# Mutating an antibody Fv against a Neorhizobium DJ-1/PfpI protein

The target was a DJ-1/PfpI family protein from Neorhizobium, and its site was a patch of helices and adjoining loops.

Target sequence: MVNPDKLRLDPKALALVRGYVAAGKPVASICHGPRLLVEADVLPGRRATAWYSIRTDLKNVGATIVDEEVVLDGNIITSRMPSDLPAFNRAIVAALRTERKGTTSRRVLQKEVA

Starting Fv: VH: EVQLVESGGGLVQPGGSLRLSCAASGFAFGYNYMSWVRQAPGKGLEWVSVIFPNGNTRYADSVKGRFTISRHNSKNTLYLQMNSLRAEDTAVYYCARGFSGMDVWGQGTTVTVSS VL: DIVMTQSPSFLSASVGDRVTITCRASQGVSYYSLAWYQQKPGKAPKLLIYAADYLESGVPSRFSGSGSGTEFTLTISSLQPEDFATYYCQQRDYGLRLTFGQGTKLEIK

Predicted complex (target, then binder):
Amino acid sequence: MVNPDKLRLDPKALALVRGYVAAGKPVASICHGPRLLVEADVLPGRRATAWYSIRTDLKNVGATIVDEEVVLDGNIITSRMPSDLPAFNRAIVAALRTERKGTTSRRVLQKEVA
Amino acid sequence: EVQLVESGGGLVQPGGSLRLSCAASGFAFGYNYMSWVRQAPGKGLEWVSVIFPNGNTRYADSVKGRFTISRHNSKNTLYLQMNSLRAEDTAVYYCARGFSGMDVWGQGTTVTVSS
Amino acid sequence: DIVMTQSPSFLSASVGDRVTITCRASQGVSYYSLAWYQQKPGKAPKLLIYAADYLESGVPSRFSGSGSGTEFTLTISSLQPEDFATYYCQQRDYGLRLTFGQGTKLEIK
Repeated sequence: MVNPDKLRLDPKALALVRGYVAAGKPVASICHGPRLLVEADVLPGRRATAWYSIRTDLKNVGATIVDEEVVLDGNIITSRMPSDLPAFNRAIVAALRTERKGTTSRRVLQKEVA
Repeated sequence: EVQLVESGGGLVQPGGSLRLSCAASGFAFGYNYMSWVRQAPGKGLEWVSVIFPNGNTRYADSVKGRFTISRHNSKNTLYLQMNSLRAEDTAVYYCARGFSGMDVWGQGTTVTVSS
Repeated sequence: DIVMTQSPSFLSASVGDRVTITCRASQGVSYYSLAWYQQKPGKAPKLLIYAADYLESGVPSRFSGSGSGTEFTLTISSLQPEDFATYYCQQRDYGLRLTFGQGTKLEIK
């Protein structure tokens, strides 16, 4: 059976995610957005969460699924659903505060598909 | 500029030990997967080990129990401690950034295990 | 471990040819973990393709990847002189360990 949810993503978006993760910049994703992290292959051995319907995709790339309103693993921030937004947003603000003095990026990559 | 430079290779007798180093620059070292890959003379690539951003490690079965990967994040340095060396460990050892898509590689350092 | 078998092990071809190299896994692998590398003599490997079909930045568009499950291919649409090298596929399993294929040496005919 062909998986109808397989989406070919924009290579520029994938390269951006891979670059942000490699640079140690905060990358935040909620609900269906963590599928971008799966495709970028930045989740092996990391703790993460997502909307319940894509958690198998995370597991299949070697992530540890955590059913919490926000999951932090280094510079990767993930949440499950819109009701998690208060905790998700607090984690993003905290991550922006810890940016190094020599690094002036204040941008957080956020991908959301409601 | 992103760079990886291996050192510490050399000639060692069977049963001996060696410690390889990989100096990293130009990226956020502690946030990245780091791998060792080796290549015996005239042979293909063999993955050796990986260290995760969270410090967890994985090893190929051929080296498990004899080799230890580690890193010092403040020094931007990756290490491979190789104990109980055998002739089949003779190879060029590469350090690489990444795990299933290793996008930056060092030049390699040669380890020769011979009597 | 998952065994990755490349086919052919050797390939002789001319500049301008279309070249296809196949990598077969001993059991199904996630396409997310499948990568292709090029290696020239005396040099470190270079990443060409990640996640089975995404081209690494700076790699010429004549290179492409495809496949899923147990069979993956690397295609060079019009072979150039600088493409004579050895090519490796690689996968990461659910146990978070890697294996490479045995390599395909591409030589000038």

The helical part of the site included R18, A22, A23, E39 and V61, and the loops supplied R8, D41, P44 and G45. Target residues carry no prefix, while H: and L: mark the binder's heavy and light chains, each numbered sequentially. Every structure and every effect on binding was computed, not measured.

## 1. L:S30->G

L:S30, in CDR-L1, only grazed V61. The predicted affinity was essentially unaltered, and the starting Fv remained the working design. Glycine made no lasting contact, while L:Y32 traded packing on V38 and E39 for a hydrogen bond to the N60 backbone. The serine probably contributed little.

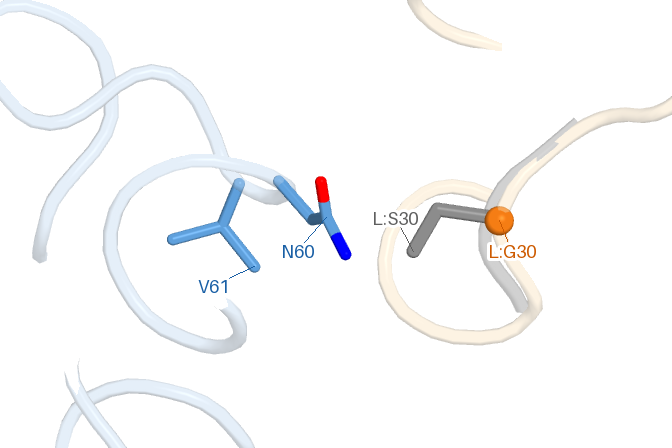
L:S30->G near N60 and V61, with the old side chain gray, the new one orange and target residues blue. Throughout, dashed lines are the polar contacts of just the one model drawn; the discussion ignores those that don't recur across predictions.

## 2. H:N32->Y

H:N32, in CDR-H1, lay against A22 and hydrogen-bonded to its backbone. With tyrosine present, the binder's hold was predicted to loosen greatly, and the mutant was dropped. It could not be placed reliably on the target, so its contacts were unknown. A bulky ring may not fit where a short amide reached the backbone.

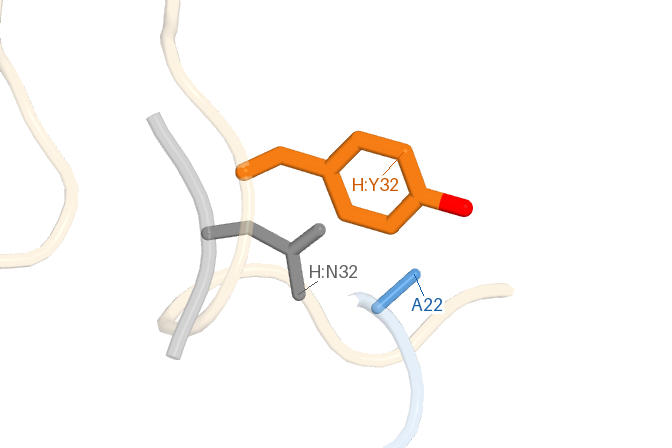
H:N32->Y beside A22.

## 3. L:V29->G

L:V29, in CDR-L1, had no stable contact with the target. Glycine appeared to leave the computed affinity higher and entered the working design. It made no contact either, but L:Y54 gained packing on R8 and L:Y31 let go of E39. The benefit was presumably indirect, perhaps through a loop shape more accessible to glycine.

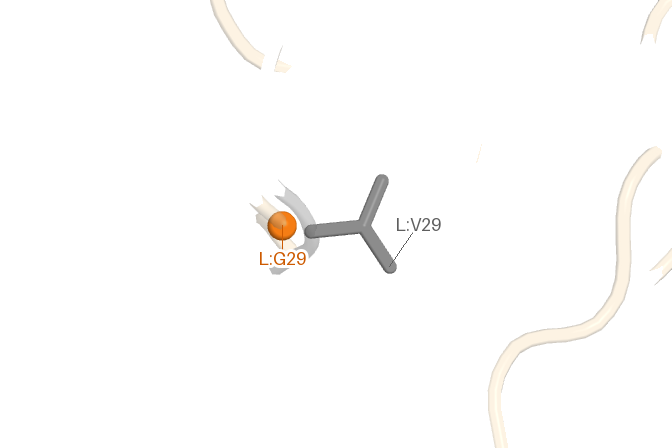
L:V29->G, with no target residue near enough to draw.

## 4. H:P53->E/H:N54->G/H:D103->W

In CDR-H2, H:P53 rested on R46 and H:N54 hydrogen-bonded to the G45 backbone; in CDR-H3, H:D103 formed a salt bridge with R18. The mutant was expected to bind less tightly than the working design and was set aside.

H:E53 formed a salt bridge with R46 but sat near the like-charged D73, and H:G54 lost the backbone bond. H:W103 packed against R18 without pairing its charge, while L:Y50 gained a hydrogen bond to R18. Repulsion or either lost polar contact could have been responsible.

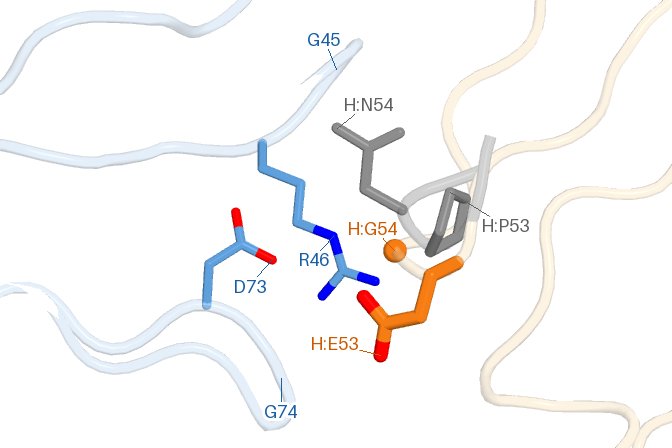
H:P53->E/H:N54->G with G45, R46, D73 and G74.

## 5. L:S33->K

L:S33, in CDR-L1, did not steadily engage the target. Lysine made no appreciable difference to predicted complex formation and was not kept. It reached D41 and hydrogen-bonded to the V38 backbone, but L:Y31 left K6 and L:Y32 left V38 and E39. These gains and losses may have cancelled.

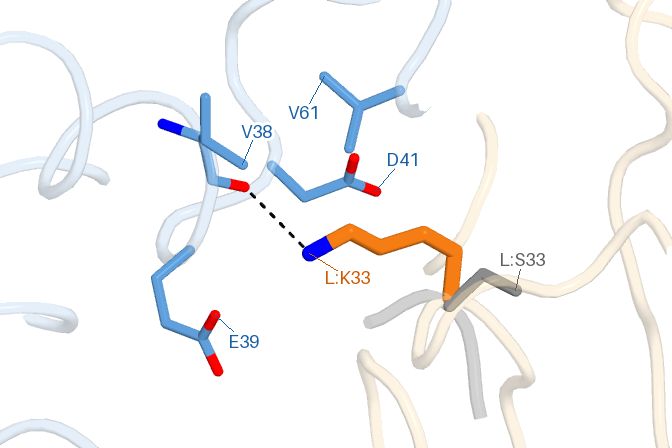
L:S33->K among V38, E39, D41 and V61.

## 6. H:A28->T/H:R58->K/H:G101->L

H:A28, in CDR-H1, touched A23 and shared a backbone-to-backbone hydrogen bond with A22. H:R58, in CDR-H2, had no lasting contact, and H:G101, in CDR-H3, only brushed R18 and D41. Predicted affinity stayed in the same class, so the working design stood.

H:L101 packed against R18 and D41, its backbone bonding to D41, and L:Y32 engaged D57. However, H:T28 merely skimmed A22 and A23, and H:N54 lost its bond to G45. Opposing effects could have been hidden within the combination.

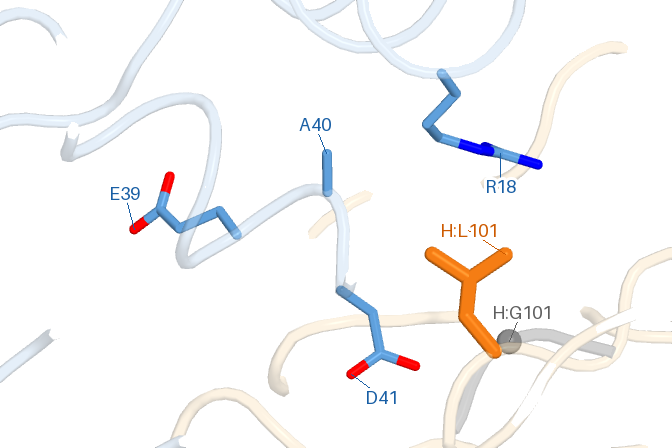
H:G101->L with R18, E39, A40 and D41.

## 7. H:N32->T/L:Y50->W/L:R92->H

H:N32 bonded to the A22 backbone, and framework residue L:Y50 lay on L14 and R18. L:R92, in CDR-L3, touched P44 and formed a salt bridge with D41. With these changes present, the modelled hold loosened, and none was retained.

Tryptophan extended the packing to A15, but threonine lost the backbone bond and histidine, usually uncharged, kept only P44. The polar losses plausibly outweighed the larger ring's contact, though no change was isolated.

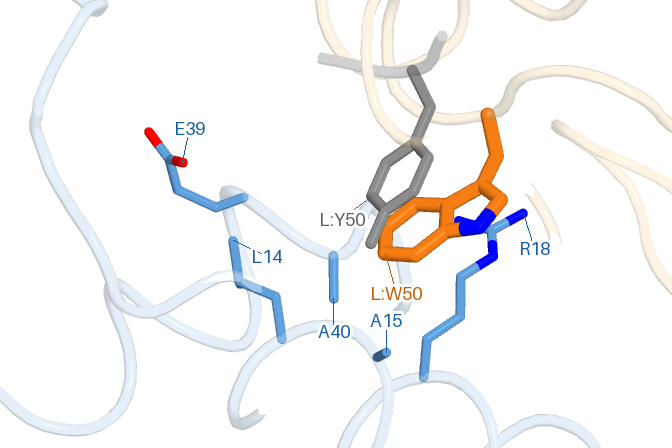
L:Y50->W with L14, A15, R18, E39 and A40.

## 8. H:S100->G

H:S100, in CDR-H3, hydrogen-bonded to D41 through both backbone and side chain. Glycine seemed to leave predicted affinity about where it was, and the working design kept serine. H:G100 scarcely reached D41, while L:Y32 gained packing there. Either the serine's bonds were worth little or that packing compensated.

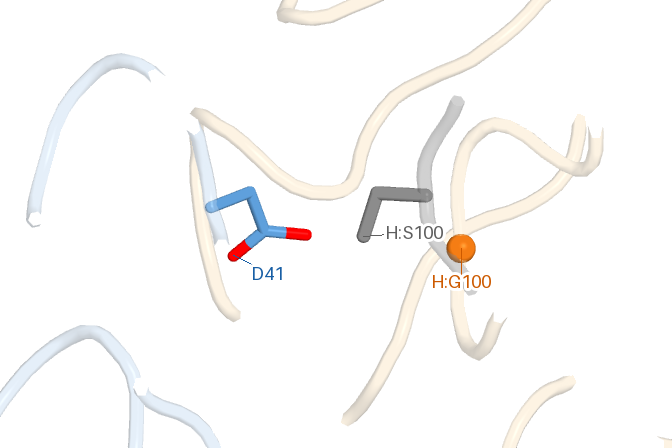
H:S100->G beside D41.

## 9. H:N32->L/H:G101->A/L:G95->S

H:N32 held the A22 backbone, H:G101 lightly touched R18 and D41, and L:G95, in CDR-L3, had no stable partner. With the changes introduced, computed affinity fell, and the mutant was discarded.

H:L32 packed against V21 and A22, but its side chain could not hydrogen-bond. H:A101 gained packing and a backbone bond to D41, while L:S95 stayed unengaged. The missing amide was a likely cause, consistent with mutants 2 and 7, though not separable here.

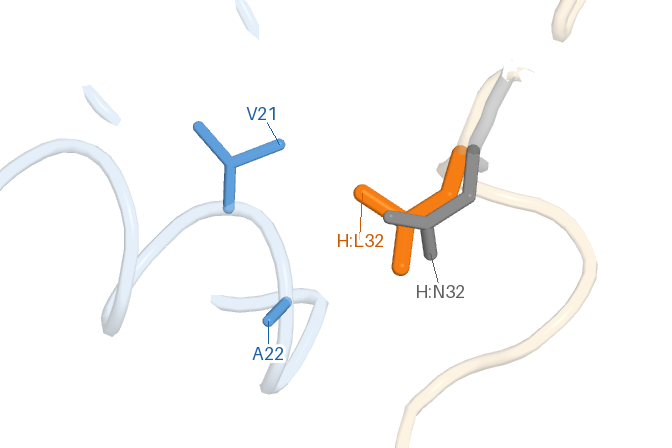
H:N32->L next to V21 and A22.

## 10. H:G101->L

H:G101, with its faint contacts to R18 and D41, was now changed alone. The mutant was expected to bind more tightly and became the working design, retaining L:V29->G. Leucine lay against R18, A40 and D41 and made a backbone hydrogen bond to D41, while L:Y32 picked up D57. It probably filled space that glycine left empty, since even charged residues offer aliphatic carbons for packing.

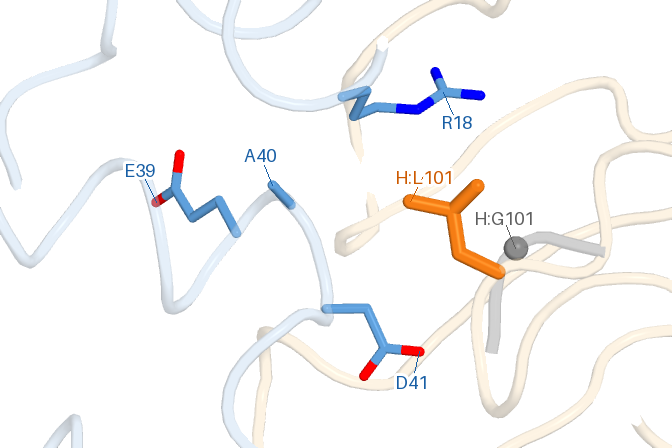
H:G101->L among R18, E39, A40 and D41.

## 11. L:S33->K

L:S33 still lacked a steady contact in the design carrying H:L101. The predicted consequence for complex formation was negligible, and serine stayed. Lysine bonded to the V38 and E39 backbones and touched D41 and V61, but L:Y54 lost its contacts with E39. Again, lysine seemed to exchange one set of interactions for another.

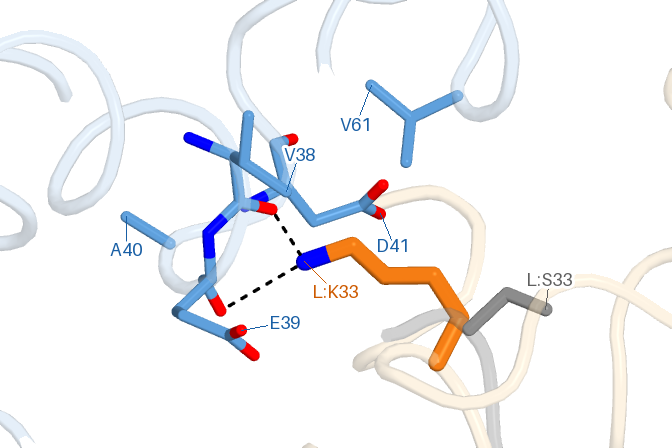
L:S33->K with V38, E39, A40, D41 and V61.

## 12. H:A28->T

H:A28 sat against A23, its backbone bonded to that of A22. Predicted affinity was compromised, so alanine was kept. Threonine replaced those contacts with a hydrogen bond to the A23 backbone, and H:Y31 lost N75. A branched side chain may have disturbed this close approach, which could also explain why leucine's benefit did not show in mutant 6.

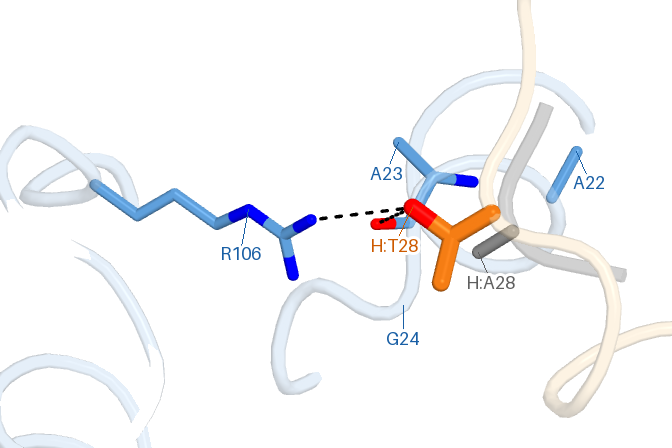
H:A28->T near A22, A23, G24 and R106.

## 13. H:F99->Y

H:F99, in CDR-H3, rested against P44. With tyrosine in place, the binder's hold was predicted to stay much the same, and the working design was unchanged. The new ring met P44 too, suggesting that the aromatic surface made the contact and the hydroxyl added little.

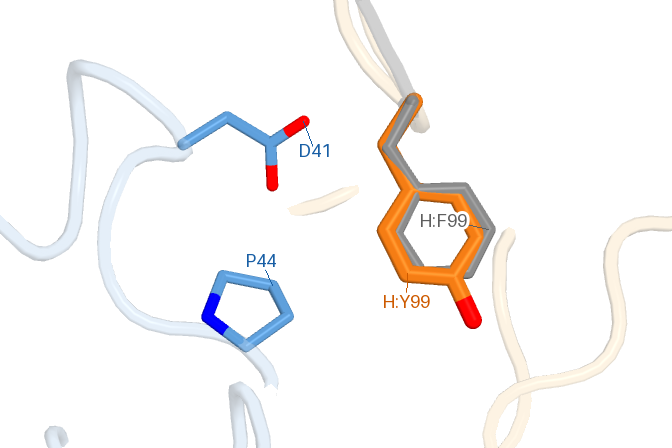
H:F99->Y with D41 and P44.

## 14. L:G29->I

L:G29 had no persistent contact with the target. Isoleucine appeared to leave modelled affinity lower, and glycine stayed. Isoleucine made no contact itself, but H:L101 lost A40, L:R92 exchanged its hydrogen bond to V61 for packing, and L:Y31 regained a bond to E39. Both valine and isoleucine thus trailed glycine, suggesting that branched side chains here shaped CDR-L1 less favorably.

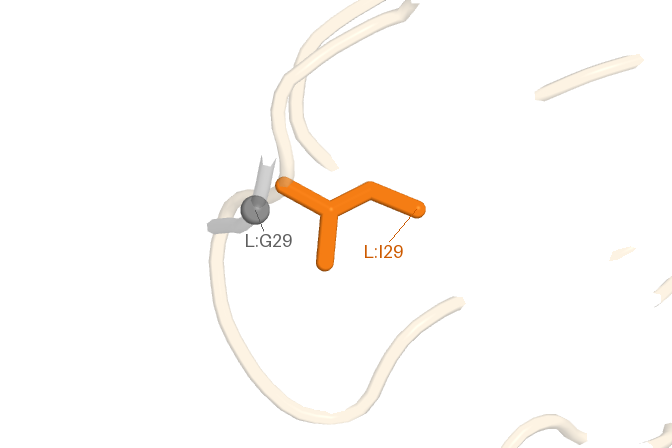
L:G29->I, with no target residue within drawing range.

## 15. H:S100->G/L:S33->K/L:Y94->K

H:S100 bonded to D41 through its backbone, L:S33 had no steady partner, and L:Y94, in CDR-L3, lay against N60. With these changes introduced, predicted affinity rose, and all three joined the working design.

H:G100 kept the backbone bond, L:K33 formed a salt bridge with E39, and L:K94 made no lasting contact. H:L101 lost its bond to D41, and L:Y32 left V38 and E39. The new charge pair may have helped on this acidic patch. However, the first two changes had been neutral alone and the third was never isolated, so the credit belonged to the combination.

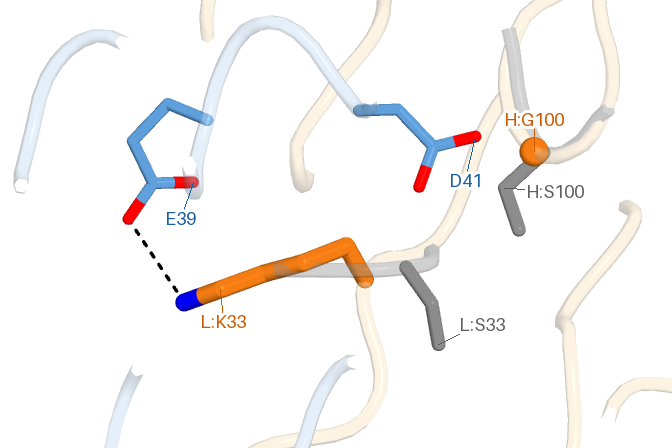
L:S33->K/H:S100->G with E39 and D41.

## 16. H:G100->E

H:G100 met D41 through a backbone hydrogen bond. The glutamate mutant was expected to bind less tightly than the working design and was not adopted. The backbone bond survived and H:L101 regained its own, but the new carboxylate sat close to D41, which lost its salt bridge with L:R92. Charge repulsion was the likely cause, as neutral serine and glycine had both been tolerated.

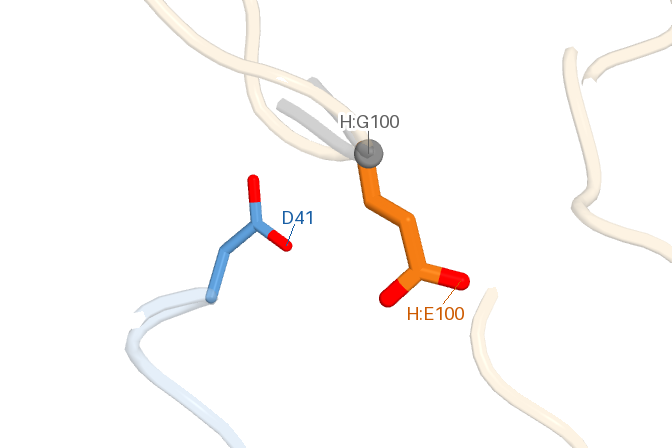
H:G100->E beside D41.

## The final design and what the target wanted

The best design came from mutant 15 and carried H:S100->G/H:G101->L/L:V29->G/L:S33->K/L:Y94->K. It was predicted to bind far better than the starting Fv, with a confidently modelled interface.

Final Fv: VH: EVQLVESGGGLVQPGGSLRLSCAASGFAFGYNYMSWVRQAPGKGLEWVSVIFPNGNTRYADSVKGRFTISRHNSKNTLYLQMNSLRAEDTAVYYCARGFGLMDVWGQGTTVTVSS VL: DIVMTQSPSFLSASVGDRVTITCRASQGGSYYKLAWYQQKPGKAPKLLIYAADYLESGVPSRFSGSGSGTEFTLTISSLQPEDFATYYCQQRDKGLRLTFGQGTKLEIK

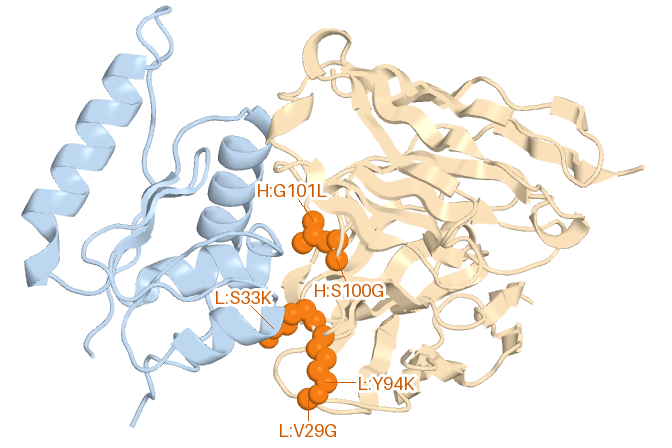
The whole final complex, with the target pale blue, the binder pale orange and side chains that differ from the start as orange spheres.

The predictions favored complementary charges: L:R92 at D41, L:K33 at E39 (beneficial only in combination), H:D103 and L:E56 at R18, and L:D53 at R8. For packing, they favored leucine at H:101 against R18, A40 and D41, and accepted either phenylalanine or tyrosine at H:99 on P44. The aromatics H:Y33 and H:F52 also covered P44, and L:Y54 covered R8, L9 and L14, though these were never varied.

Near A22 and A23, the predictions preferred a small alanine at H:28 and a backbone-binding asparagine at H:32. They also favored glycine at L:29, away from direct contact, and a small neutral residue at H:100. They argued against branched side chains at H:28 or L:29, a bulky ring at H:32, an acid beside D41 and, less certainly, trading the salt bridges to R18 or D41 for packing alone.